# Side-chain replacements in a nanobody against a bacterial RNA helicase

The surface that the nanobody covers on this bacterial RNA helicase combines helix, strand and loop, with aromatic side chains lying among acidic ones. Every structure and change in binding described here is a computed prediction, and none is a measurement.

Target sequence, possibly a single domain: MFFVQLNKWFHINCLSKIGGYMKILKLMLDFGEGPICTEYFDEEKGRLLTGIEKVDNDKELWDINETIQELFTSYYHFDYNDQACFFDEEQEKKDKYKMLALLEKLKKRLYEINDGSFEIDDKETERVKNL

Starting nanobody: QVQLVESGGGLVQTGDSLRLSCAASGRTSSIKTMGWFRQAPGKERELVAAIAFIGGITYYADFAKGRFTISRDNAKNMLYLRMSSLKPEDTAVYYCAAGPRNTFSPDPELYIYWGQGTQVTVSS

Backbone model:
Amino acid sequence: MFFVQLNKWFHINCLSKIGGYMKILKLMLDFGEGPICTEYFDEEKGRLLTGIEKVDNDKELWDINETIQELFTSYYHFDYNDQACFFDEEQEKKDKYKMLALLEKLKKRLYEINDGSFEIDDKETERVKNL
Amino acid sequence: QVQLVESGGGLVQTGDSLRLSCAASGRTSSIKTMGWFRQAPGKERELVAAIAFIGGITYYADFAKGRFTISRDNAKNMLYLRMSSLKPEDTAVYYCAAGPRNTFSPDPELYIYWGQGTQVTVSS
């Protein structure tokens, strides 16, 4: 059994290209966060953004992102008032190919919208392949 | 914009119970986590309890465990903190806070919206 405490923020870094205007979009999963890493909260739009306009404005992409995020977050289980957290490793293993298909769908959409302004740093696909 | 308004504070005796309420209004769809912080005179603001909206997951600071209960009414956009077995060291201004991420942190900077606070005073 694996315990995870909930007092941790998932820190997301979407960085500008070294020596140019190329940005790096990080894909990483955590409780209630990702896989698309966001940089800041935009008050006017009322949501977290990456700062990459083509990514931020693509509805299909964010629908896929939400599906992945909800699936991953469903692996966390909590005891009432004890704050003990259990991560369901067996369910994640059972969902391996479902998650890989979703991650591929997300990346396919990212490649379709990429006008050359960003690169993808995928921290999750290899981890999920090795489950 | 989101507005948070706390209510329910007051002067109580050691051992009493009190329920704080927080009404959220405005663009509440931007909120993914809500929580209660408190600040006593001369001390830093500290997390009391929080709810991450995804999964309805709650967190309590050690001093709150077993005495305080955080709950949320989604239909009414209300956050509650029921405090029981109150002690003089619980005396503080209690703040409702909200943020755009589906998790929580003791770091107040991760919460975008704050109420004005409601005073809780627990006498000996």

Numbering is sequential along each chain. At the start, the binder's CDR2 loop lies on target Phe31 and Phe78, while CDR3 reaches from target Trp9 past Glu33 to Phe41, Glu43 and Leu48. All replacements are in the binder, and each design is compared with its parent, the best design so far.

1. Ser30 to Ile with Thr58 to Asp leaves predicted affinity about the same. In CDR1, isoleucine rests on target Phe41 and Gly46, just as serine does. Asp58 in CDR2 only grazes the target. Neither replacement is kept.

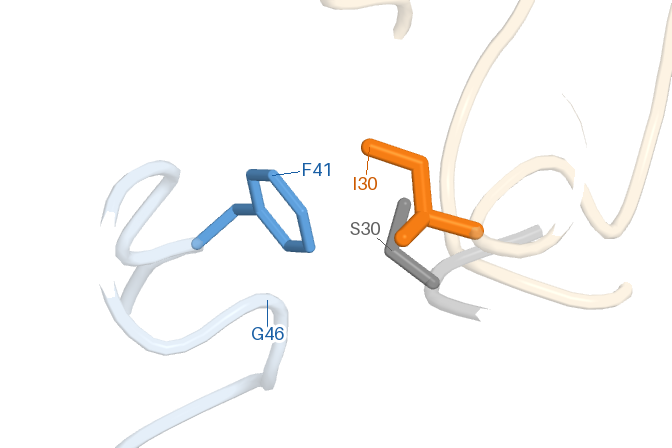
Ser30 to Ile beside target Phe41 and Gly46, with the old side chain gray, the new one orange and target residues blue. The close-ups each come from a single predicted structure, whose polar contacts are dashed; some don't hold up in repeat predictions, and the text doesn't count them.

2. Ser30 to Tyr with Pro100 to Ile is expected to hurt. Both original residues touch target Phe41, and CDR3's Pro100 also meets target Leu48. Two larger side chains may crowd this patch, but no reliable pose emerges to show it. The parent stays.

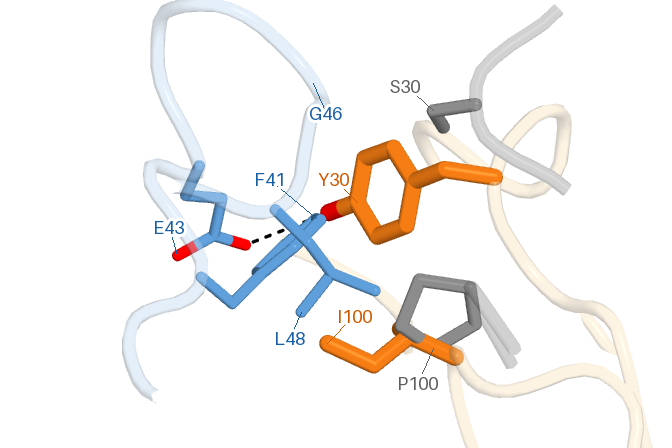
Ser30 to Tyr and Pro100 to Ile, with target Phe41, Glu43, Gly46 and Leu48.

3. With Ser105 to Phe and Leu110 to Gly, both in CDR3, predicted affinity hardly moves. Phenylalanine keeps serine's contact with target Trp9 and adds Phe10, while position 110 makes no lasting contact either way. The extra aromatic packing brings no net gain, and the pair is dropped.

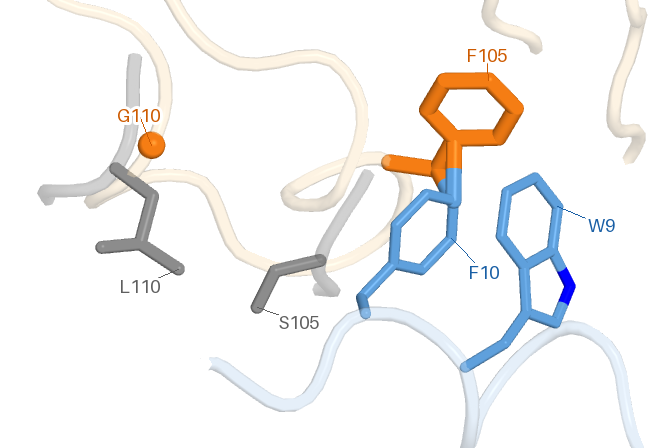
Ser105 to Phe and Leu110 to Gly, with target Trp9 and Phe10.

4. Ile54 to Leu, Pro100 to Val and Pro106 to Phe together increase predicted affinity. Leu54 in CDR2 keeps target Phe31 but leaves Glu70 and Thr73, and binder Gly55 gains a backbone hydrogen bond to target Tyr80. Val100 covers the same target residues as proline, and Phe106 has no steady partner. Removing prolines may let CDR3 settle differently, though credit cannot be divided. This design becomes the parent.

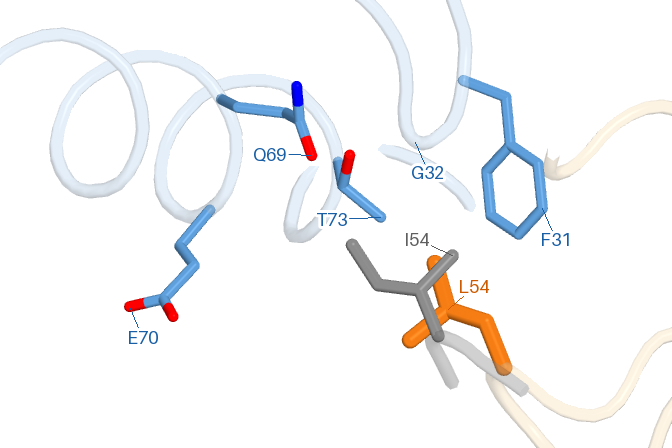
Ile54 to Leu, with target Phe31, Glu70 and Thr73.

5. Predicted affinity decreases with Arg27 to Phe and Asn102 to Ser. Ser102 preserves CDR3's hydrogen bonds to target Gly32 and Glu33, and adds to them. Arg27 in CDR1 skims target Glu43 and Glu44, whereas phenylalanine makes no stable contact. Losing a positive charge near these acids may be the cost. The parent is retained.

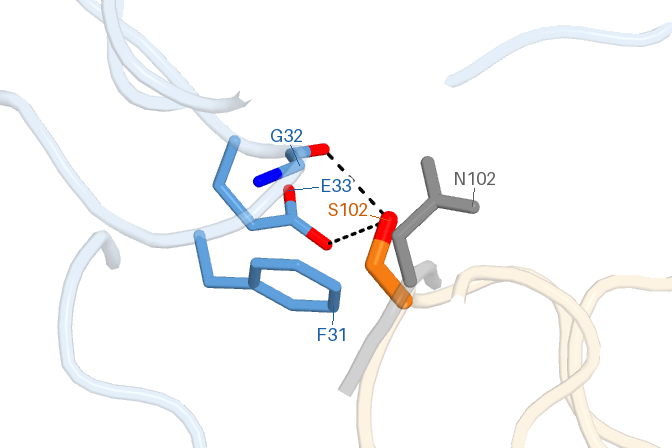
Asn102 to Ser, with target Phe31, Gly32 and Glu33.

6. Val100 to Arg with Arg101 to Leu is expected to hurt greatly, and is discarded. In the parent, Val100 lies on hydrophobic target Phe41 and Leu48, while Arg101 forms a salt bridge with target Glu33 and hydrogen-bonds to Thr38. The new pose is uncertain, but the charge and the hydrophobic side chain plausibly each land in the other's environment.

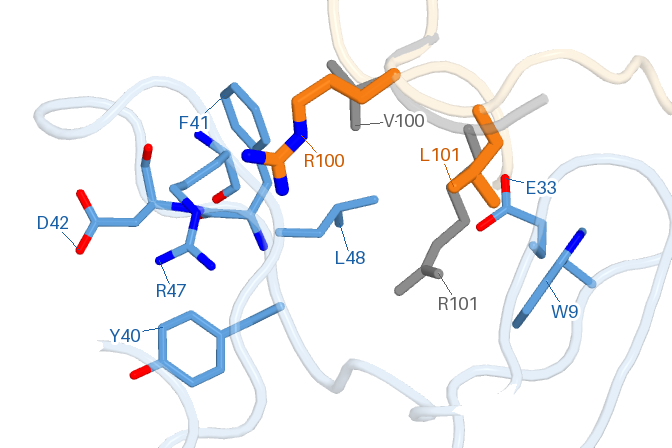
Val100 to Arg and Arg101 to Leu, laid onto the parent's pose, with target Glu33, Phe41 and Leu48.

7. Gly55 to Arg with Val100 to Ala makes little difference to predicted affinity. Arg55 keeps the bond to target Tyr80, lies against Phe31 and hydrogen-bonds to the backbone of Thr73 and Tyr76. Alanine still reaches target Phe41 and Leu48. A gain at one site could mask a loss at the other, and the parent stands.

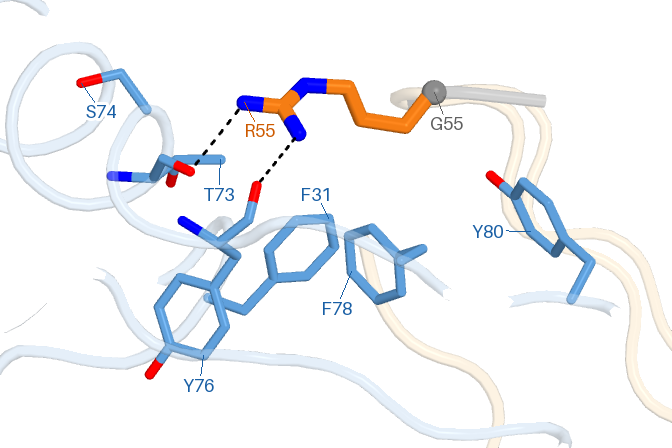
Gly55 to Arg, with target Phe31, Thr73, Tyr76 and Tyr80.

8. Ile57 to Val, Tyr59 to His and Ile112 to Val sharply decrease predicted affinity. In the parent, CDR2's Ile57 sits against target Phe31, Phe78 and Tyr80, Tyr59 brushes target Gln83, and CDR3's Ile112 covers target Phe41. Shrinking all three may weaken hydrophobic packing, although the model gives no dependable pose. None is carried forward.

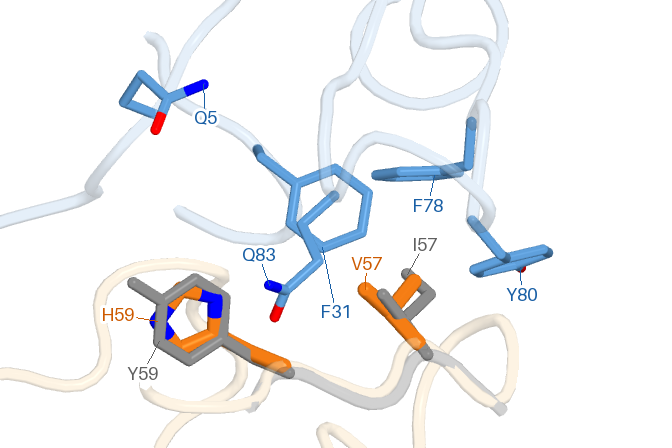
Ile57 to Val and Tyr59 to His, laid onto the parent's pose, with target Phe31, Phe78, Tyr80 and Gln83.

9. Leu54 to Ala with Tyr113 to Arg is expected to hurt badly. Alanine still touches target Phe31, but has less surface to bury. At the end of CDR3, Arg113 trades tyrosine's packing and hydrogen bond with target Glu43 for a salt bridge, and binder Gln1 loses its bond to that glutamate. The new charge pair evidently does not offset the losses, so the parent stays.

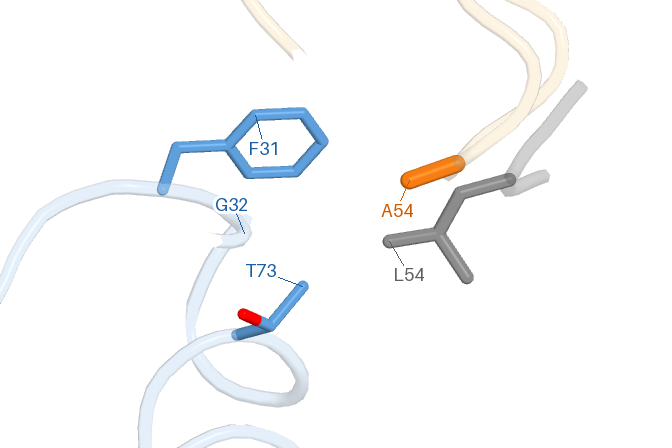
Leu54 to Ala, with target Phe31, Gly32 and Thr73.

10. A large decrease in predicted affinity follows Gly56 to Lys with Asn102 to Asp. Lys56 in CDR2 leans on target Tyr80, but binder Ile57 loses target Phe31. Asp102 touches Phe31 and forfeits asparagine's hydrogen bonds to target Gly32 and Glu33, perhaps because this acidic loop repels a carboxylate. Both are dropped.

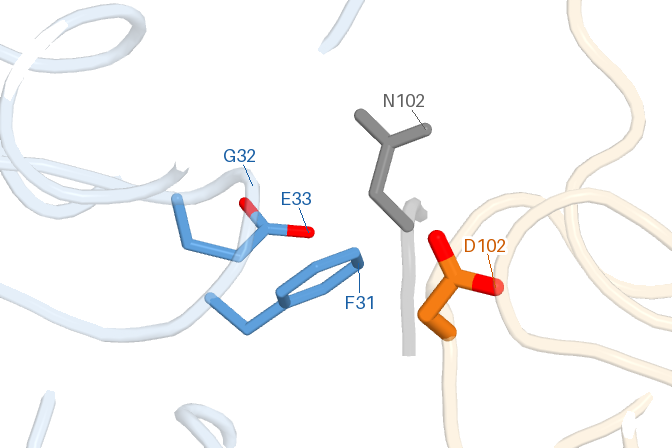
Asn102 to Asp, with target Phe31, Gly32 and Glu33.

11. Ala52 to Ile with Gly56 to Asn is expected to help. Ile52 just reaches target Phe31, where alanine has no steady contact, and Asn56 grazes target Tyr80 as glycine does. Binder Phe104 now packs against target Leu6. Such light contacts explain little, and the CDR2 replacements may act through loop shape. This is the new parent.

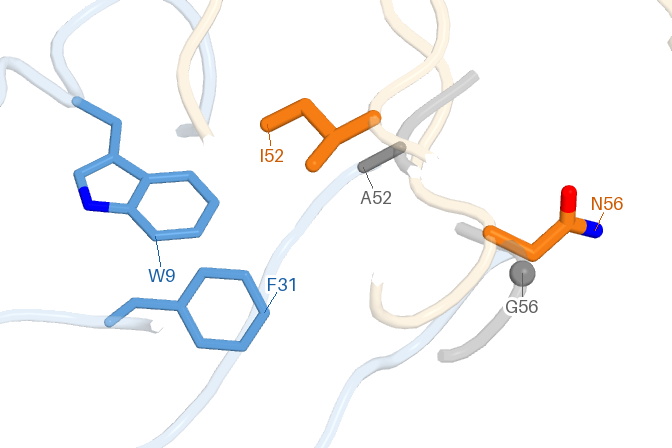
Ala52 to Ile and Gly56 to Asn, with target Trp9 and Phe31.

12. Asn56 to Gly, Val100 to Pro and Ile112 to Val decrease predicted affinity. Each position keeps its target partners, but binder Phe104 leaves target Leu6 while Tyr113 gains target Phe41. The contacts do not single out a cause, and the parent is kept.

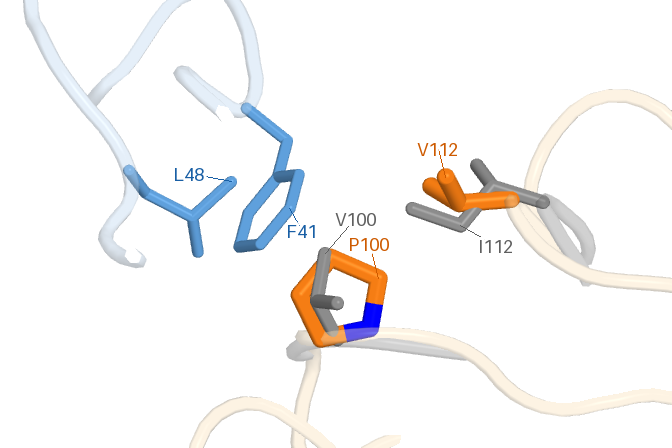
Val100 to Pro and Ile112 to Val, with target Phe41 and Leu48.

13. Predicted affinity decreases steeply with Leu54 to Ile and Phe106 to Leu. Isoleucine slips off target Phe31 and only skims Thr73, and binder Asn102 loses its backbone bond to target Glu33. Position 106 is peripheral with either side chain. A disturbance along this target loop may explain the loss. Neither replacement survives.

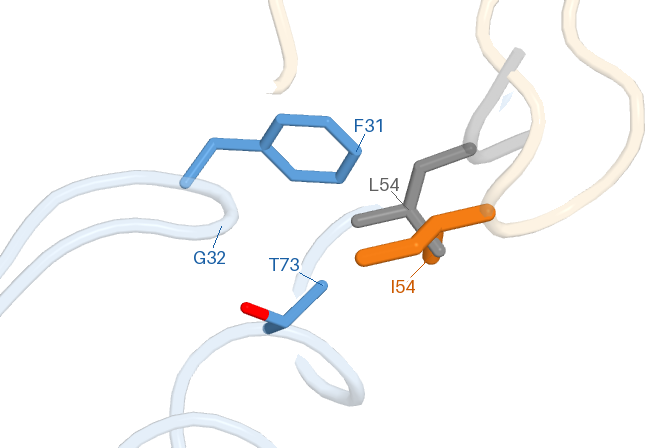
Leu54 to Ile, with target Phe31, Gly32 and Thr73.

14. Tyr59 to Phe with Tyr113 to Gln is expected to hurt. The tyrosines contact target Asn7 and Glu43 respectively, and neither successor holds on to the target. Binder Gln1 also loses Glu43. A ring bearing a hydroxyl may suit these polar partners, and both tyrosines remain.

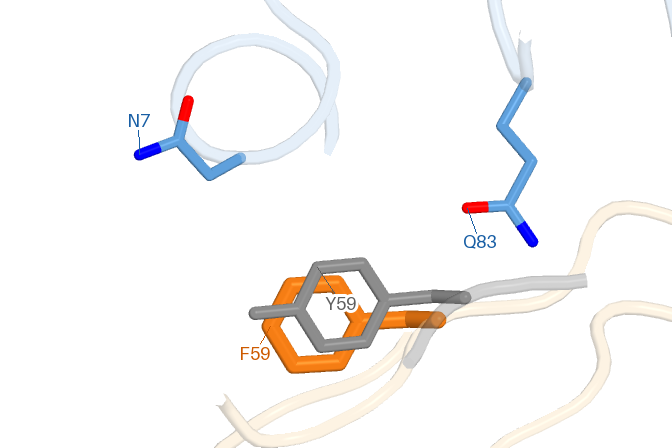
Tyr59 to Phe, with target Asn7 and Gln83.

15. Leu54 to Ile with Val100 to Pro decreases predicted affinity. Both restored residues keep their target partners, though binder Phe104 again leaves target Leu6. Read with designs 4, 12 and 13, this supports Leu54 and Val100 as a pair without isolating either. The parent is unchanged.

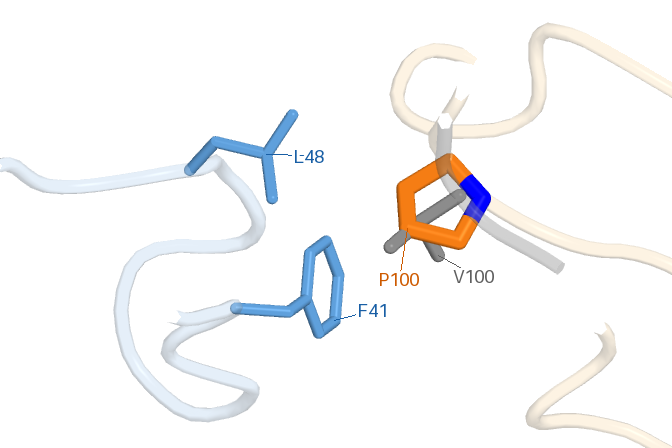
Val100 to Pro, with target Phe41 and Leu48.

16. Phe104 to Met with Tyr113 to Leu is expected to hurt. In CDR3, methionine gives up target Leu6 and merely brushes Phe10. Leu113 cannot supply tyrosine's hydrogen bond and loses target Glu43, as does binder Gln1. Hydrophobicity alone seems a poor substitute for these rings, which are retained.

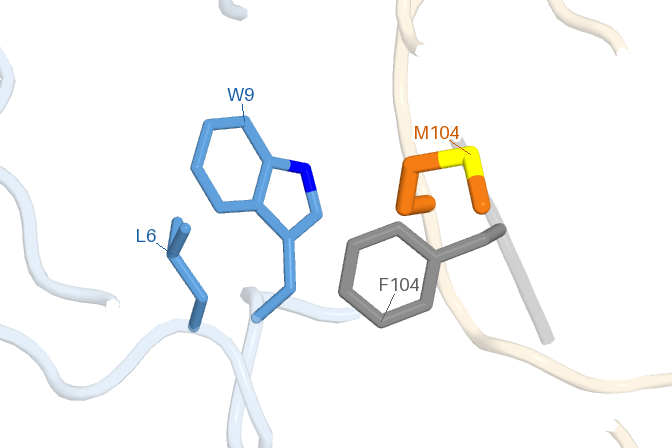
Phe104 to Met, with target Leu6 and Trp9.

17. Thr103 to Lys with Ile112 to Phe increases predicted affinity. In CDR3, threonine rests on target His11 alone. Lysine extends along target Trp9, His11 and Ile12, hydrogen-bonds to the backbone of Lys8 and His11, and forms a salt bridge with Asp30. Phe112 spans target Phe41 and Glu43, and binder Phe104 exchanges target Leu6 for a backbone bond with Trp9. These gains apparently outweigh the nearby like charge of target Lys8 and binder Arg101's lost salt bridge. This design becomes the parent.

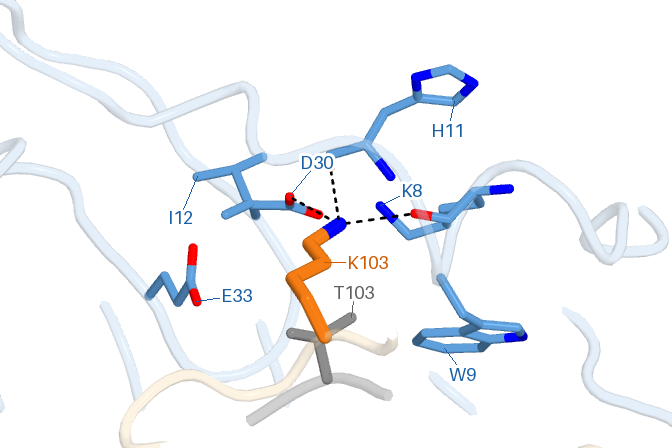
Thr103 to Lys, with target Lys8, Trp9, His11, Ile12 and Asp30.

18. With Phe112 to Lys and Tyr113 to Asn, predicted affinity decreases. Both rings lie across target Phe41 and Glu43 in the parent. Lysine keeps only Phe41, forming no salt bridge, and asparagine loses steady contact. The lost aromatic cover is a likely cause, and the parent stands.

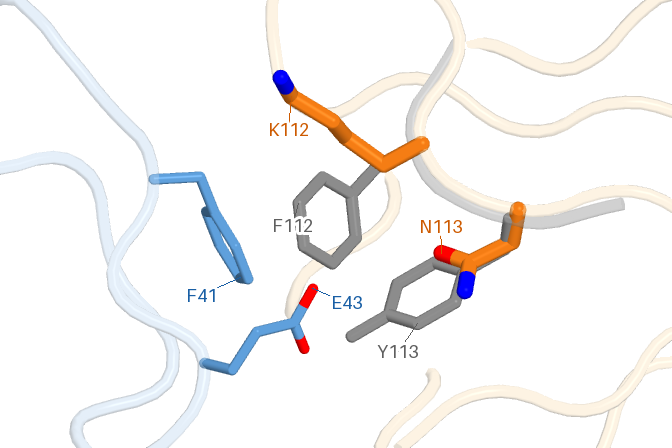
Phe112 to Lys and Tyr113 to Asn, with target Phe41 and Glu43.

Design 17 is the best overall, with a confidently modelled interface and a large increase in predicted affinity over the start. It carries Ala52 to Ile, Ile54 to Leu, Gly56 to Asn, Pro100 to Val, Thr103 to Lys, Pro106 to Phe and Ile112 to Phe.

Final nanobody: QVQLVESGGGLVQTGDSLRLSCAASGRTSSIKTMGWFRQAPGKERELVAAIIFLGNITYYADFAKGRFTISRDNAKNMLYLRMSSLKPEDTAVYYCAAGVRNKFSFDPELYFYWGQGTQVTVSS

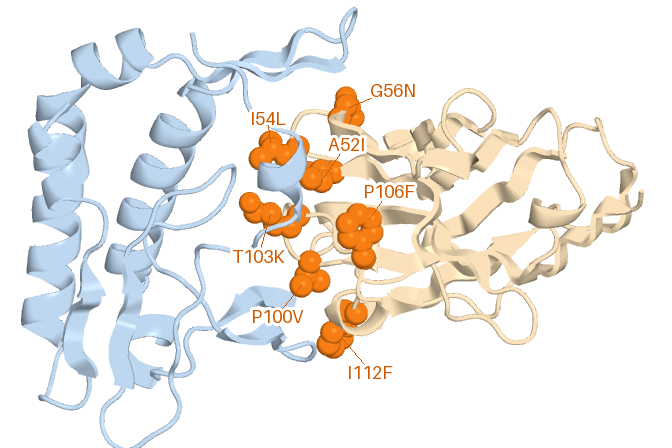
The final complex, with the target pale blue, the binder pale orange and side chains that differ from the start as orange spheres.

The predictions favor hydrophobic cover on the target's aromatic patches, although no replacement is tested alone. Binder Ile52, Leu54 and Ile57 cover target Trp9, Phe31 and Phe78, while binder Tyr59, Phe104 and Phe106 gather at target Phe10. Target Phe41 suits a compact side chain at binder position 100 and rings at 112 and 113, with Tyr113 also hydrogen-bonding to target Glu43. Between these patches, the favored binder residues are polar: Arg101 at target Thr38, neutral Asn102 at Gly32 and Glu33, and a long, positive Lys103 reaching Asp30.

The predictions argue against combinations that shorten the hydrophobic side chains at binder positions 54 and 57, put a large or charged residue at 100, place an acid at 102, or remove Tyr113.